# Mutating a nanobody against a thymidylate kinase-like domain

The target was a thymidylate kinase-like domain-containing protein from an unclassified member of the Parcubacteria group, and the sequence used may cover just one domain of it. The binding site lay near its C-terminus, on a strand, a short connecting stretch and the helix that follows.

Target sequence: MITIIEGVDGTGKSTLCQNLVRNLGGIVYATPPKILTEERKKIDRFSSPQESFAFYSRGIEIAFAEINQLSKLHRCIFVDRYWISTVATHLALGAKIEVAEMVKYEDPNFFTVFLTINIKKQSLRFSKRGMTDGDQKLLKHFDEVQDNFCRLIKSHCRSHLVVDTSEFSEIEVCSLVLKYLKPRL

Starting nanobody (VHH, 124 residues): QVQLVESGGGLVQAGGSLRLSCAASRRTSSIYEMAWFRQAPGKEREFVAKIVLNLGTTTYGDSVKGRFTISRDKGKNTVYLQMDSLKPEDTAVYYCAALRAYVSEVTVENVDYWGQGTQVTVSS

Backbone model:
């Protein structure tokens, strides 16, 4: 069983992956693949949006092949970010993307969990303490990226769950996700 | 704790219409989807219709498409099932359901809250 965990930073994807392994067994696969770690450091610091998209897309190609091989050895694989993360974030950065070229990494048997955060509730929290310029930029970026995630998941992920993490603790998020995953085992 | 209260069930002749209502016992922002299921005697509980509360987007079971309509009061946790062109095969206990997430498919196993049910009987 392949489960894809998607979402912006701060939604608790890594914590959810660890909690799912603790409950169901299996492994976590994080993208981009570990073999790309050194190159990623240069890409993240110095590349244009288009160059960054090309790098992360190559990472998805490698991940697709490795996940396919690992699926022969493990009953459960929890993928921390996948191709929709790459497309959603790079669209918001201004990269020109042929989404159809990325859809080949999707599979009808994948189950996608999209962790969202309520931007309005985050904005209210910032308003109580005062907003910086950095806070305003962060909120606009999250909104654009989350809109891209929502659109792409609805269009391309046959089986999916969307959890608003602003409403639930990490334990509650795991319980909700397990409720949807257990019948699929 | 959320309670769902159904109303509007009863006896109706074939070809007739009936409207079911379901209200949550309290307002909460953590209910995202609501649905109707039904259970005929000796059968499994089956999906009838779903609505996404914030968007109004609807989904129907194949056996009720074109005859049943799910709707909501915008900004409230209240949904309705308008049942037209009723058949004896529609005779069942109808259950309101609520979910704490958006899902691609609603199943009996993934429902978070159930109502007590309301009987619908369609006479021939």
């Amino acid at each position: 069983m392949i489960t894809i965990i998607e979402g912006v930073d701060g939604t608790g994807k890594s914590t959810l992956c660890q909690n799912l392994v603790r409950n169901l067994g299996g492994i976590v696969y994080a993208t981009p693949p570990k073999i790309l770690t050194e190159e990623r450091k240069k890409i993240d610091r110095f590349s244009s949006p288009q160059e960054s998209f090309a790098f992360y897309s190559r990472g998805i190609e490698i991940a697709f092949a490795e996940i396919n091989q690992l699926s022969k050895l493990h009953r459960c694989i929890f993928v921390d970010r996948y191709w929709i993360s790459t497309v959603a974030t790079h669209l918001a950065l201004g990269a020109k993307i042929e989404v159809a070229e990325m859809v080949k990494y999707e599979d009808p048997n994948f189950f996608t969990v999209f962790l969202t955060i309520n931007i309005k509730k985050q904005s209210l929290r910032f308003s109580k303490r005062g907003m910086t310029d950095g806070d305003q930029k962060l909120l606009k970026h999250f909104d654009e990226v989350q809109d891209n995630f929502c659109r792409l998941i609805k269009s391309h992920c046959r089986s999916h769950l969307v959890v608003d993490t602003s409403e639930f603790s990490e334990i509650e998020v795991c319980s909700l996700v397990l409720k949807y995953l257990k019948p699929r085992l | 704790q959320v309670q769902l209260v159904e109303s509007g069930g009863g006896l109706v002749q074939a070809g007739g219409s009936l409207r079911l209502s379901c209200a949550a016992s309290r307002r909460t922002s953590s209910i995202y989807e609501m649905a109707w299921f039904r259970q005929a005697p000796g059968k499994e509980r089956e999906f009838v219709a779903k609505i996404v509360l914030n968007l109004g987007t609807t989904t129907y079971g194949d056996s009720v498409k074109g005859r049943f309509t799910i709707s909501r009061d915008k900004g409230k946790n209240t949904v309705y099932l308008q049942m037209d062109s009723l058949k004896p095969e529609d005779t069942a206990v109808y259950y309101c359901a609520a979910l704490r997430a958006y899902v691609s498919e609603v199943t009996v196993e993934n429902v978070d809250y159930w109502g007590q049910g309301t009987q619908v009987t369609v006479s021939s």

Nothing was assayed, so every structure and every effect on binding here is a model's prediction. Numbering is sequential along each chain and follows no antibody scheme.

In the starting complex, the binder's CDR3 ran along the target strand at His160 to Val162 and also reached the helix at Leu176, Lys179 and Tyr180. CDR1 met the target's Asp164 and Glu167. Each variant was compared with the parent sequence, meaning the best design up to that point.

## Y102W

The Y102W form of the binder was predicted to grip the target more tightly. Tyr102, in CDR3, had made a backbone-to-backbone hydrogen bond with the target's Val162 and packed against that residue. Trp102 kept both interactions and also packed against Asp164. The larger indole ring probably covered more of the strand without disturbing the backbone pairing. Y102W became part of the parent sequence.

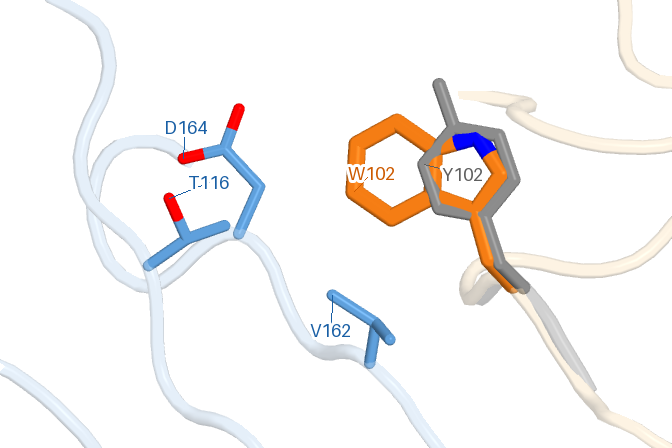
Y102W beside the target's Thr116, Val162 and Asp164, with the old side chain in gray, the new one in orange and target residues in blue. In every panel, a dashed line is a polar contact in that particular model; some don't hold up in repeat predictions, and the text doesn't count them.

## Y32G

For this binder, Y32G was predicted to hinder binding. In the parent, Tyr32 of CDR1 hydrogen-bonded to the target's Asp164 and packed against Asp164 and Phe168. Glycine has no side chain to do either job, and it made no lasting contact.

Elsewhere, the binder's Trp102 lost its packing on Asp164, and its Arg100 came close to the target's Lys179, which carries the same charge. A new backbone hydrogen bond from the binder's Asn110 to Lys179 apparently did not compensate. Tyr32 was kept.

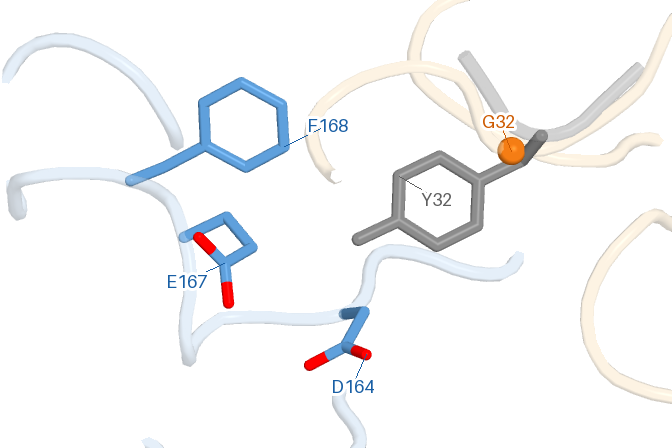
Y32G with the target's Asp164, Glu167 and Phe168.

## R100M

What R100M produced, according to the model, was much weaker binding. Arg100, in CDR3, had packed against Leu176 on the target's helix. Methionine might seem a natural partner for leucine, but the model could not place this variant on the target with confidence, so there were no reliable new contacts to examine. The mutation was dropped.

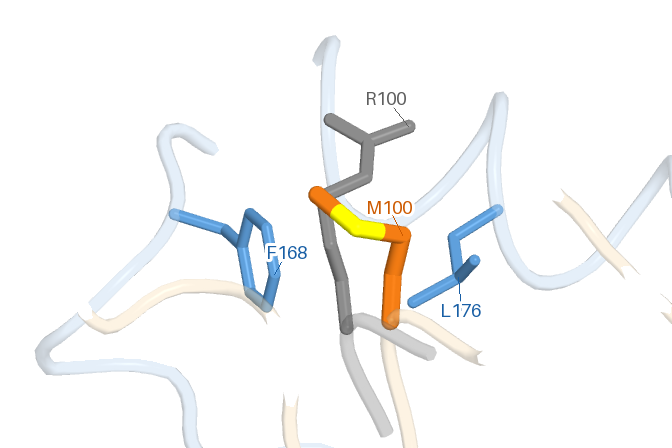
R100M with the target's Phe168 and Leu176.

## R100G

If tested, R100G would be expected to come out far behind the parent sequence. Glycine removed the side chain that had rested on the target's Leu176, and again no trustworthy binding mode emerged. Lost packing and a floppier CDR3 could both have contributed, but neither readily explained the methionine result. The parent stayed as it was.

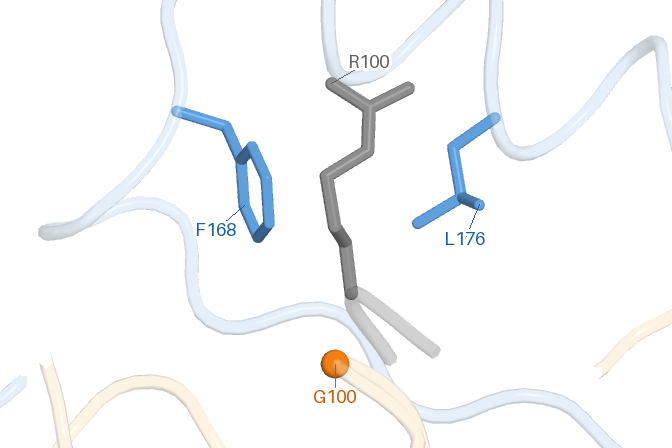
R100G with the target's Phe168 and Leu176.

## V103T and V108A

Together, the V103T and V108A substitutions greatly reduced predicted affinity for the target. Both lay in CDR3. Val103 had packed against the target's Tyr180, and Thr103 kept that contact while adding a hydrogen bond to the backbone of His160. Position 108 had no persistent target contact as either valine or alanine. The binder's Asn110 also gained a backbone hydrogen bond to the target's Lys179.

These contacts did not explain the loss. A hydroxyl may have been costly to bury beside Tyr180, or Val108 may have supported the loop's shape, but the two mutations were not separated. Neither was kept.

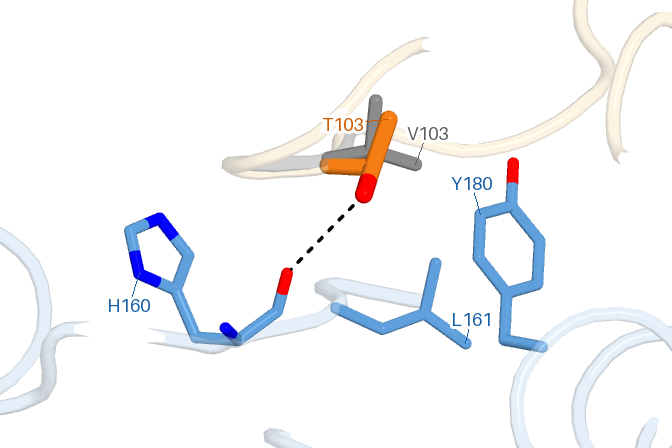
V103T with the target's His160, Leu161 and Tyr180.

## D112S

With D112S, the computed affinity of the binder for the target fell sharply. Asp112, near the end of CDR3, had formed a salt bridge with the target's Lys179. Serine, shorter and uncharged, only grazed the lysine, and the binder's Arg100 lost its packing on the target's Leu176 as well. The carboxylate probably helped hold this part of the loop against the helix. Asp112 was retained.

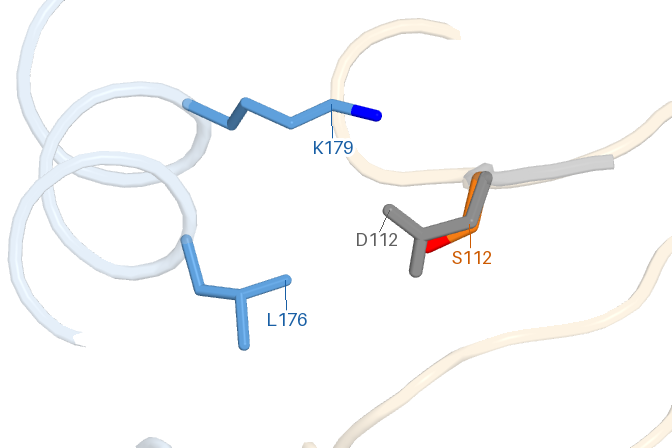
D112S with the target's Leu176 and Lys179.

## E105T

The E105T form of the binder was predicted to hold the target less tightly. Neither Glu105 nor Thr105 made a consistent target contact from this CDR3 position, so the interface offered no direct explanation. Losing a negative charge or introducing a beta-branched residue could have affected the loop indirectly, though that is a guess. The mutation was not carried forward.

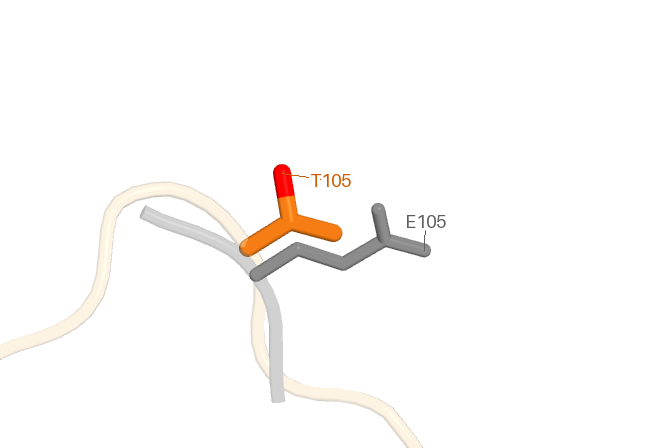
E105T, with no target residue close enough to be drawn.

## S30R

For this binder, S30R helped predicted binding. Ser30, in CDR1, had only brushed the target's Glu167 and Phe168. Arg30 packed against Phe168 and formed a salt bridge with Glu172.

Arginine seemed well matched to this patch, since its long side chain can lie against an aromatic ring while its charged tip reaches an acid beyond serine's range. S30R joined Y102W in the parent sequence.

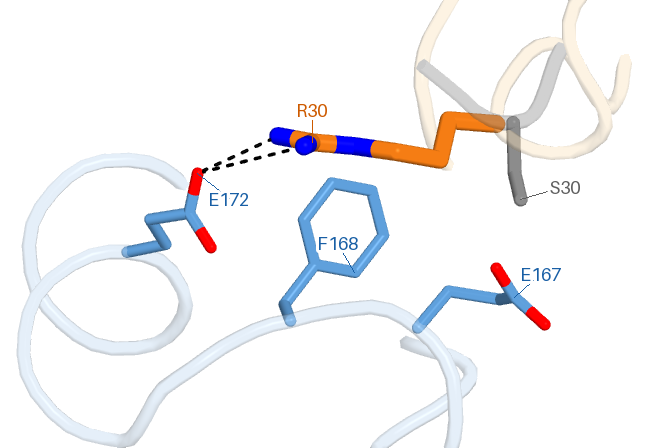
S30R with the target's Glu167, Phe168 and Glu172.

## S104N

What S104N produced in the model was far weaker binding. Ser104, in CDR3, had hydrogen-bonded to the backbone of the target's Arg158 and His160, packed against Ser159 and His160, and paired backbone to backbone with His160. Asn104 made all the same contacts, so they did not account for the drop. One possibility is that the larger amide fitted so close to the target's backbone only with some strain. Ser104 stayed.

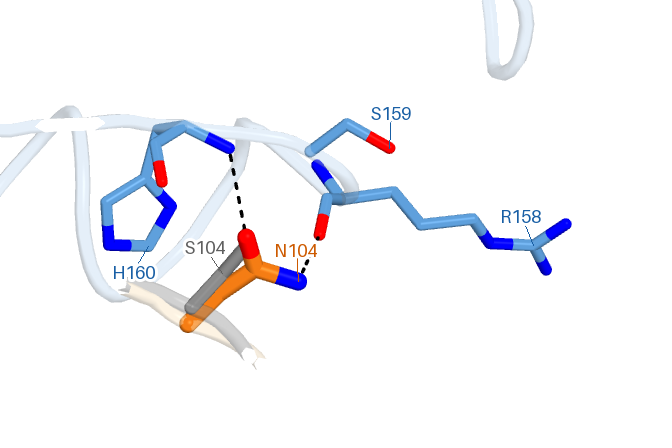
S104N with the target's Arg158, Ser159 and His160.

## Y32R and L99I

A variant carrying Y32R and L99I would be expected to fall well behind the parent sequence in a test. Arg32 formed a salt bridge with the target's Asp164 in place of tyrosine's hydrogen bond, but lost the packing on Asp164 and Phe168. Position 99, in CDR3, made only glancing contact with the target's Tyr180 as either leucine or isoleucine. The binder's Arg30 gained a hydrogen bond to the backbone of the target's Glu167.

In light of Y32G, losing the aromatic ring was a plausible cause, although L99I could also have contributed. Both mutations were discarded.

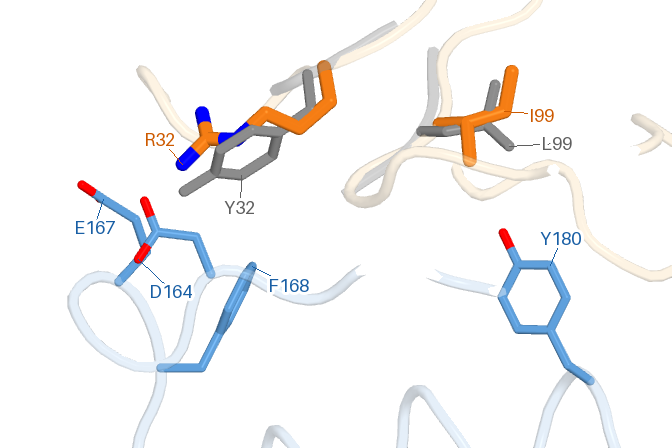
Y32R and L99I with the target's Asp164, Glu167, Phe168 and Tyr180.

## D112G

The D112G substitution strongly reduced modelled affinity for the target. Like serine, glycine gave up the salt bridge and was left scarcely in contact with the target's Lys179. This time no other contact was lost, which strengthened the inference that the charge pair itself mattered. The parent kept Asp112.

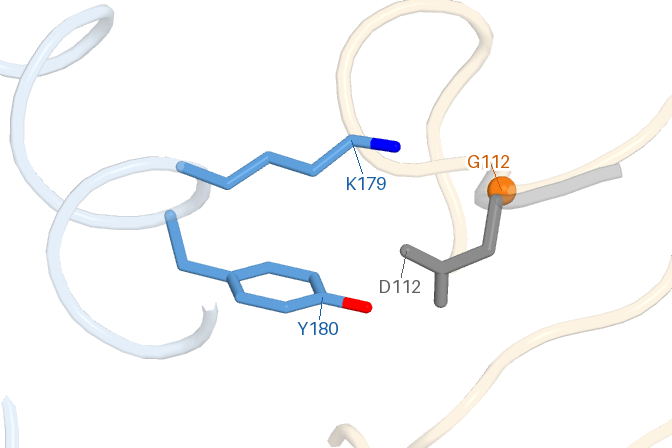
D112G with the target's Lys179 and Tyr180.

## L55N and R100N

With L55N and R100N, the predicted affinity of the binder for the target rose. Position 55, in CDR2, had no stable target contact before or after. Asn100 packed against the target's Phe168 and Leu176, just as Arg100 did in this parent, and the binder's Arg30 gained a hydrogen bond to the backbone of the target's Glu167.

Asparagine kept the packing while removing a positive charge near the target's Lys179. Methionine and glycine had removed that charge too and fared poorly, albeit in an earlier parent, so charge could not be the whole story. Position 100 may favor a polar side chain that can also pack, but the gain could not be assigned to either mutation alone. Both entered the parent sequence.

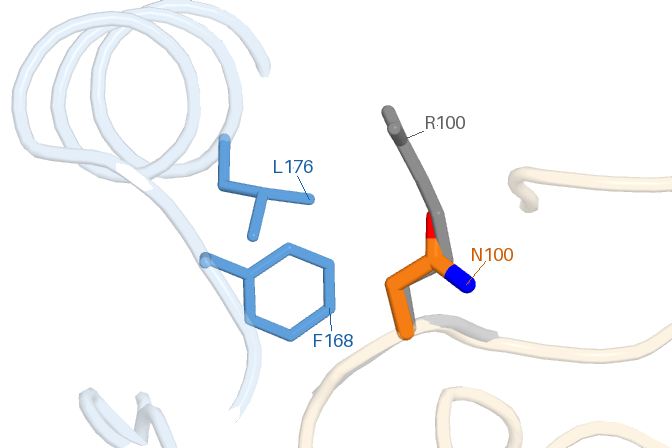
R100N with the target's Phe168 and Leu176.

## S104N and N110S

The form carrying S104N and N110S was predicted to grip the target much less tightly. This time Asn104 lost serine's hydrogen bonds to the target's His160, including the backbone pairing, as well as the packing on Ser159. It still packed against His160 and made a hydrogen bond to the backbone of Arg158. Further along CDR3, Ser110 preserved asparagine's backbone hydrogen bond and packing with the target's Tyr180 and added a backbone hydrogen bond to Lys179.

S104N had already done poorly alone, making it the likelier cause, while the effect of N110S remained unknown. Neither was adopted.

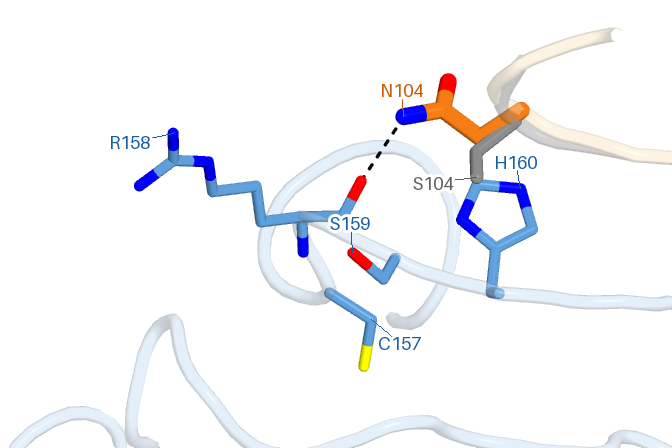
S104N with the target's Cys157, Arg158, Ser159 and His160.

## Y32V

For this binder, Y32V was predicted to hinder binding severely. Val32 kept none of tyrosine's contacts with the target's Asp164 and Phe168. New packing appeared between the binder's Val103 and the target's Leu161, and between the binder's Glu109 and the target's Pro183, but apparently could not make up the loss. A short hydrophobic side chain seemed to lack both the reach and the hydroxyl that suited this spot. Tyr32 remained.

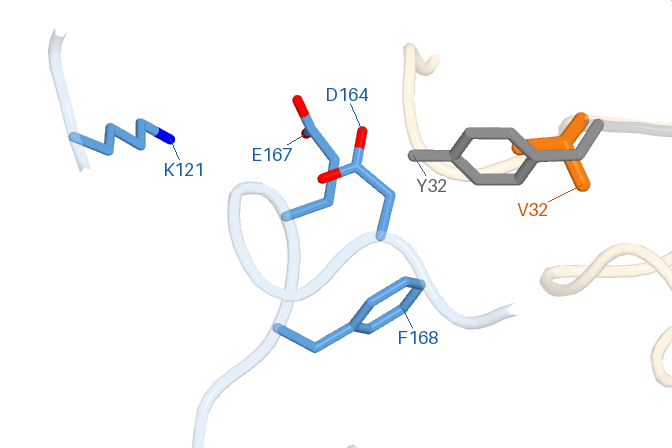
Y32V with the target's Lys121, Asp164, Glu167 and Phe168.

## S104R

What S104R produced was much weaker computed binding. Arg104 packed against the target's Arg158 and His160 and hydrogen-bonded to the backbone of Arg158. However, it lost serine's hydrogen bonds to His160, backbone pairing included, and the packing on Ser159. As with asparagine, extra bulk was the likely problem, perhaps compounded here by a positive charge next to Arg158. The mutation was left out.

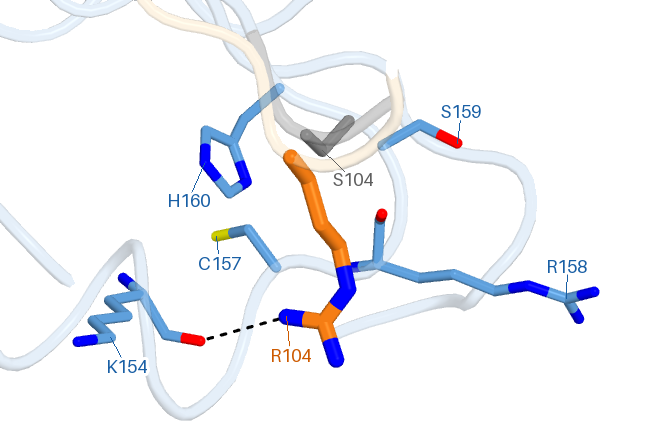
S104R with the target's Lys154, Cys157, Arg158, Ser159 and His160.

## The resulting design

The best design overall carried S30R, L55N, R100N and Y102W. It was predicted to bind far better than the starting nanobody, and its interface was modelled with confidence.

Final sequence: QVQLVESGGGLVQAGGSLRLSCAASRRTSRIYEMAWFRQAPGKEREFVAKIVLNNGTTTYGDSVKGRFTISRDKGKNTVYLQMDSLKPEDTAVYYCAALNAWVSEVTVENVDYWGQGTQVTVSS

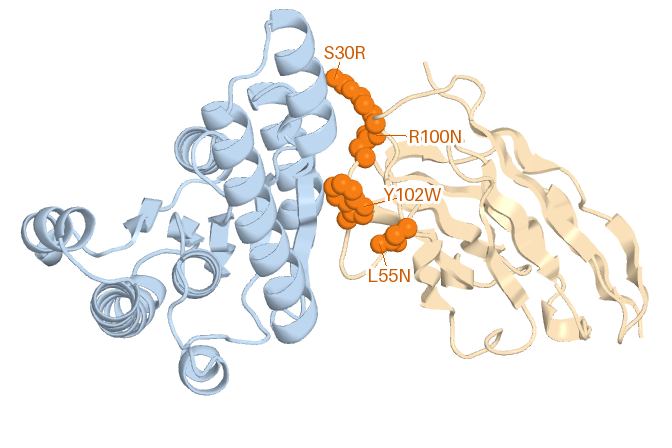
The whole final complex, with the target in pale blue, the binder in pale orange and the side chains that differ from the start as orange spheres.

## What the predictions favor

Along the target's strand, the predictions favor a CDR3 that pairs its backbone with Val162 and His160. That meant a large aromatic residue at binder position 102, where tryptophan beat tyrosine, and a small serine at 104. Between and beside them, the binder's Val103 and Ala101 packed on the target's Tyr180 and Leu161.

Around the target's Asp164, Glu167, Phe168 and Glu172, they favor side chains that combine packing with a polar bond, namely Tyr32 and Arg30, accompanied by the hydrogen bond from Ser29 to Glu167. On the helix, they favor an acidic residue at binder position 112 facing Lys179, with the backbone of Asn110 and Val111 bonding to Tyr180 and Lys179. Position 100, against Phe168 and Leu176, accepted arginine or asparagine, the latter tried only alongside L55N.

The predictions argue against replacing Tyr32, enlarging Ser104, removing the charge at 112, or placing methionine or glycine at 100. They also suggest care with CDR3 residues that lack target contacts, such as Glu105. An extra hydrogen bond or salt bridge was no guarantee of progress, since several variants gained one and were still predicted to bind worse.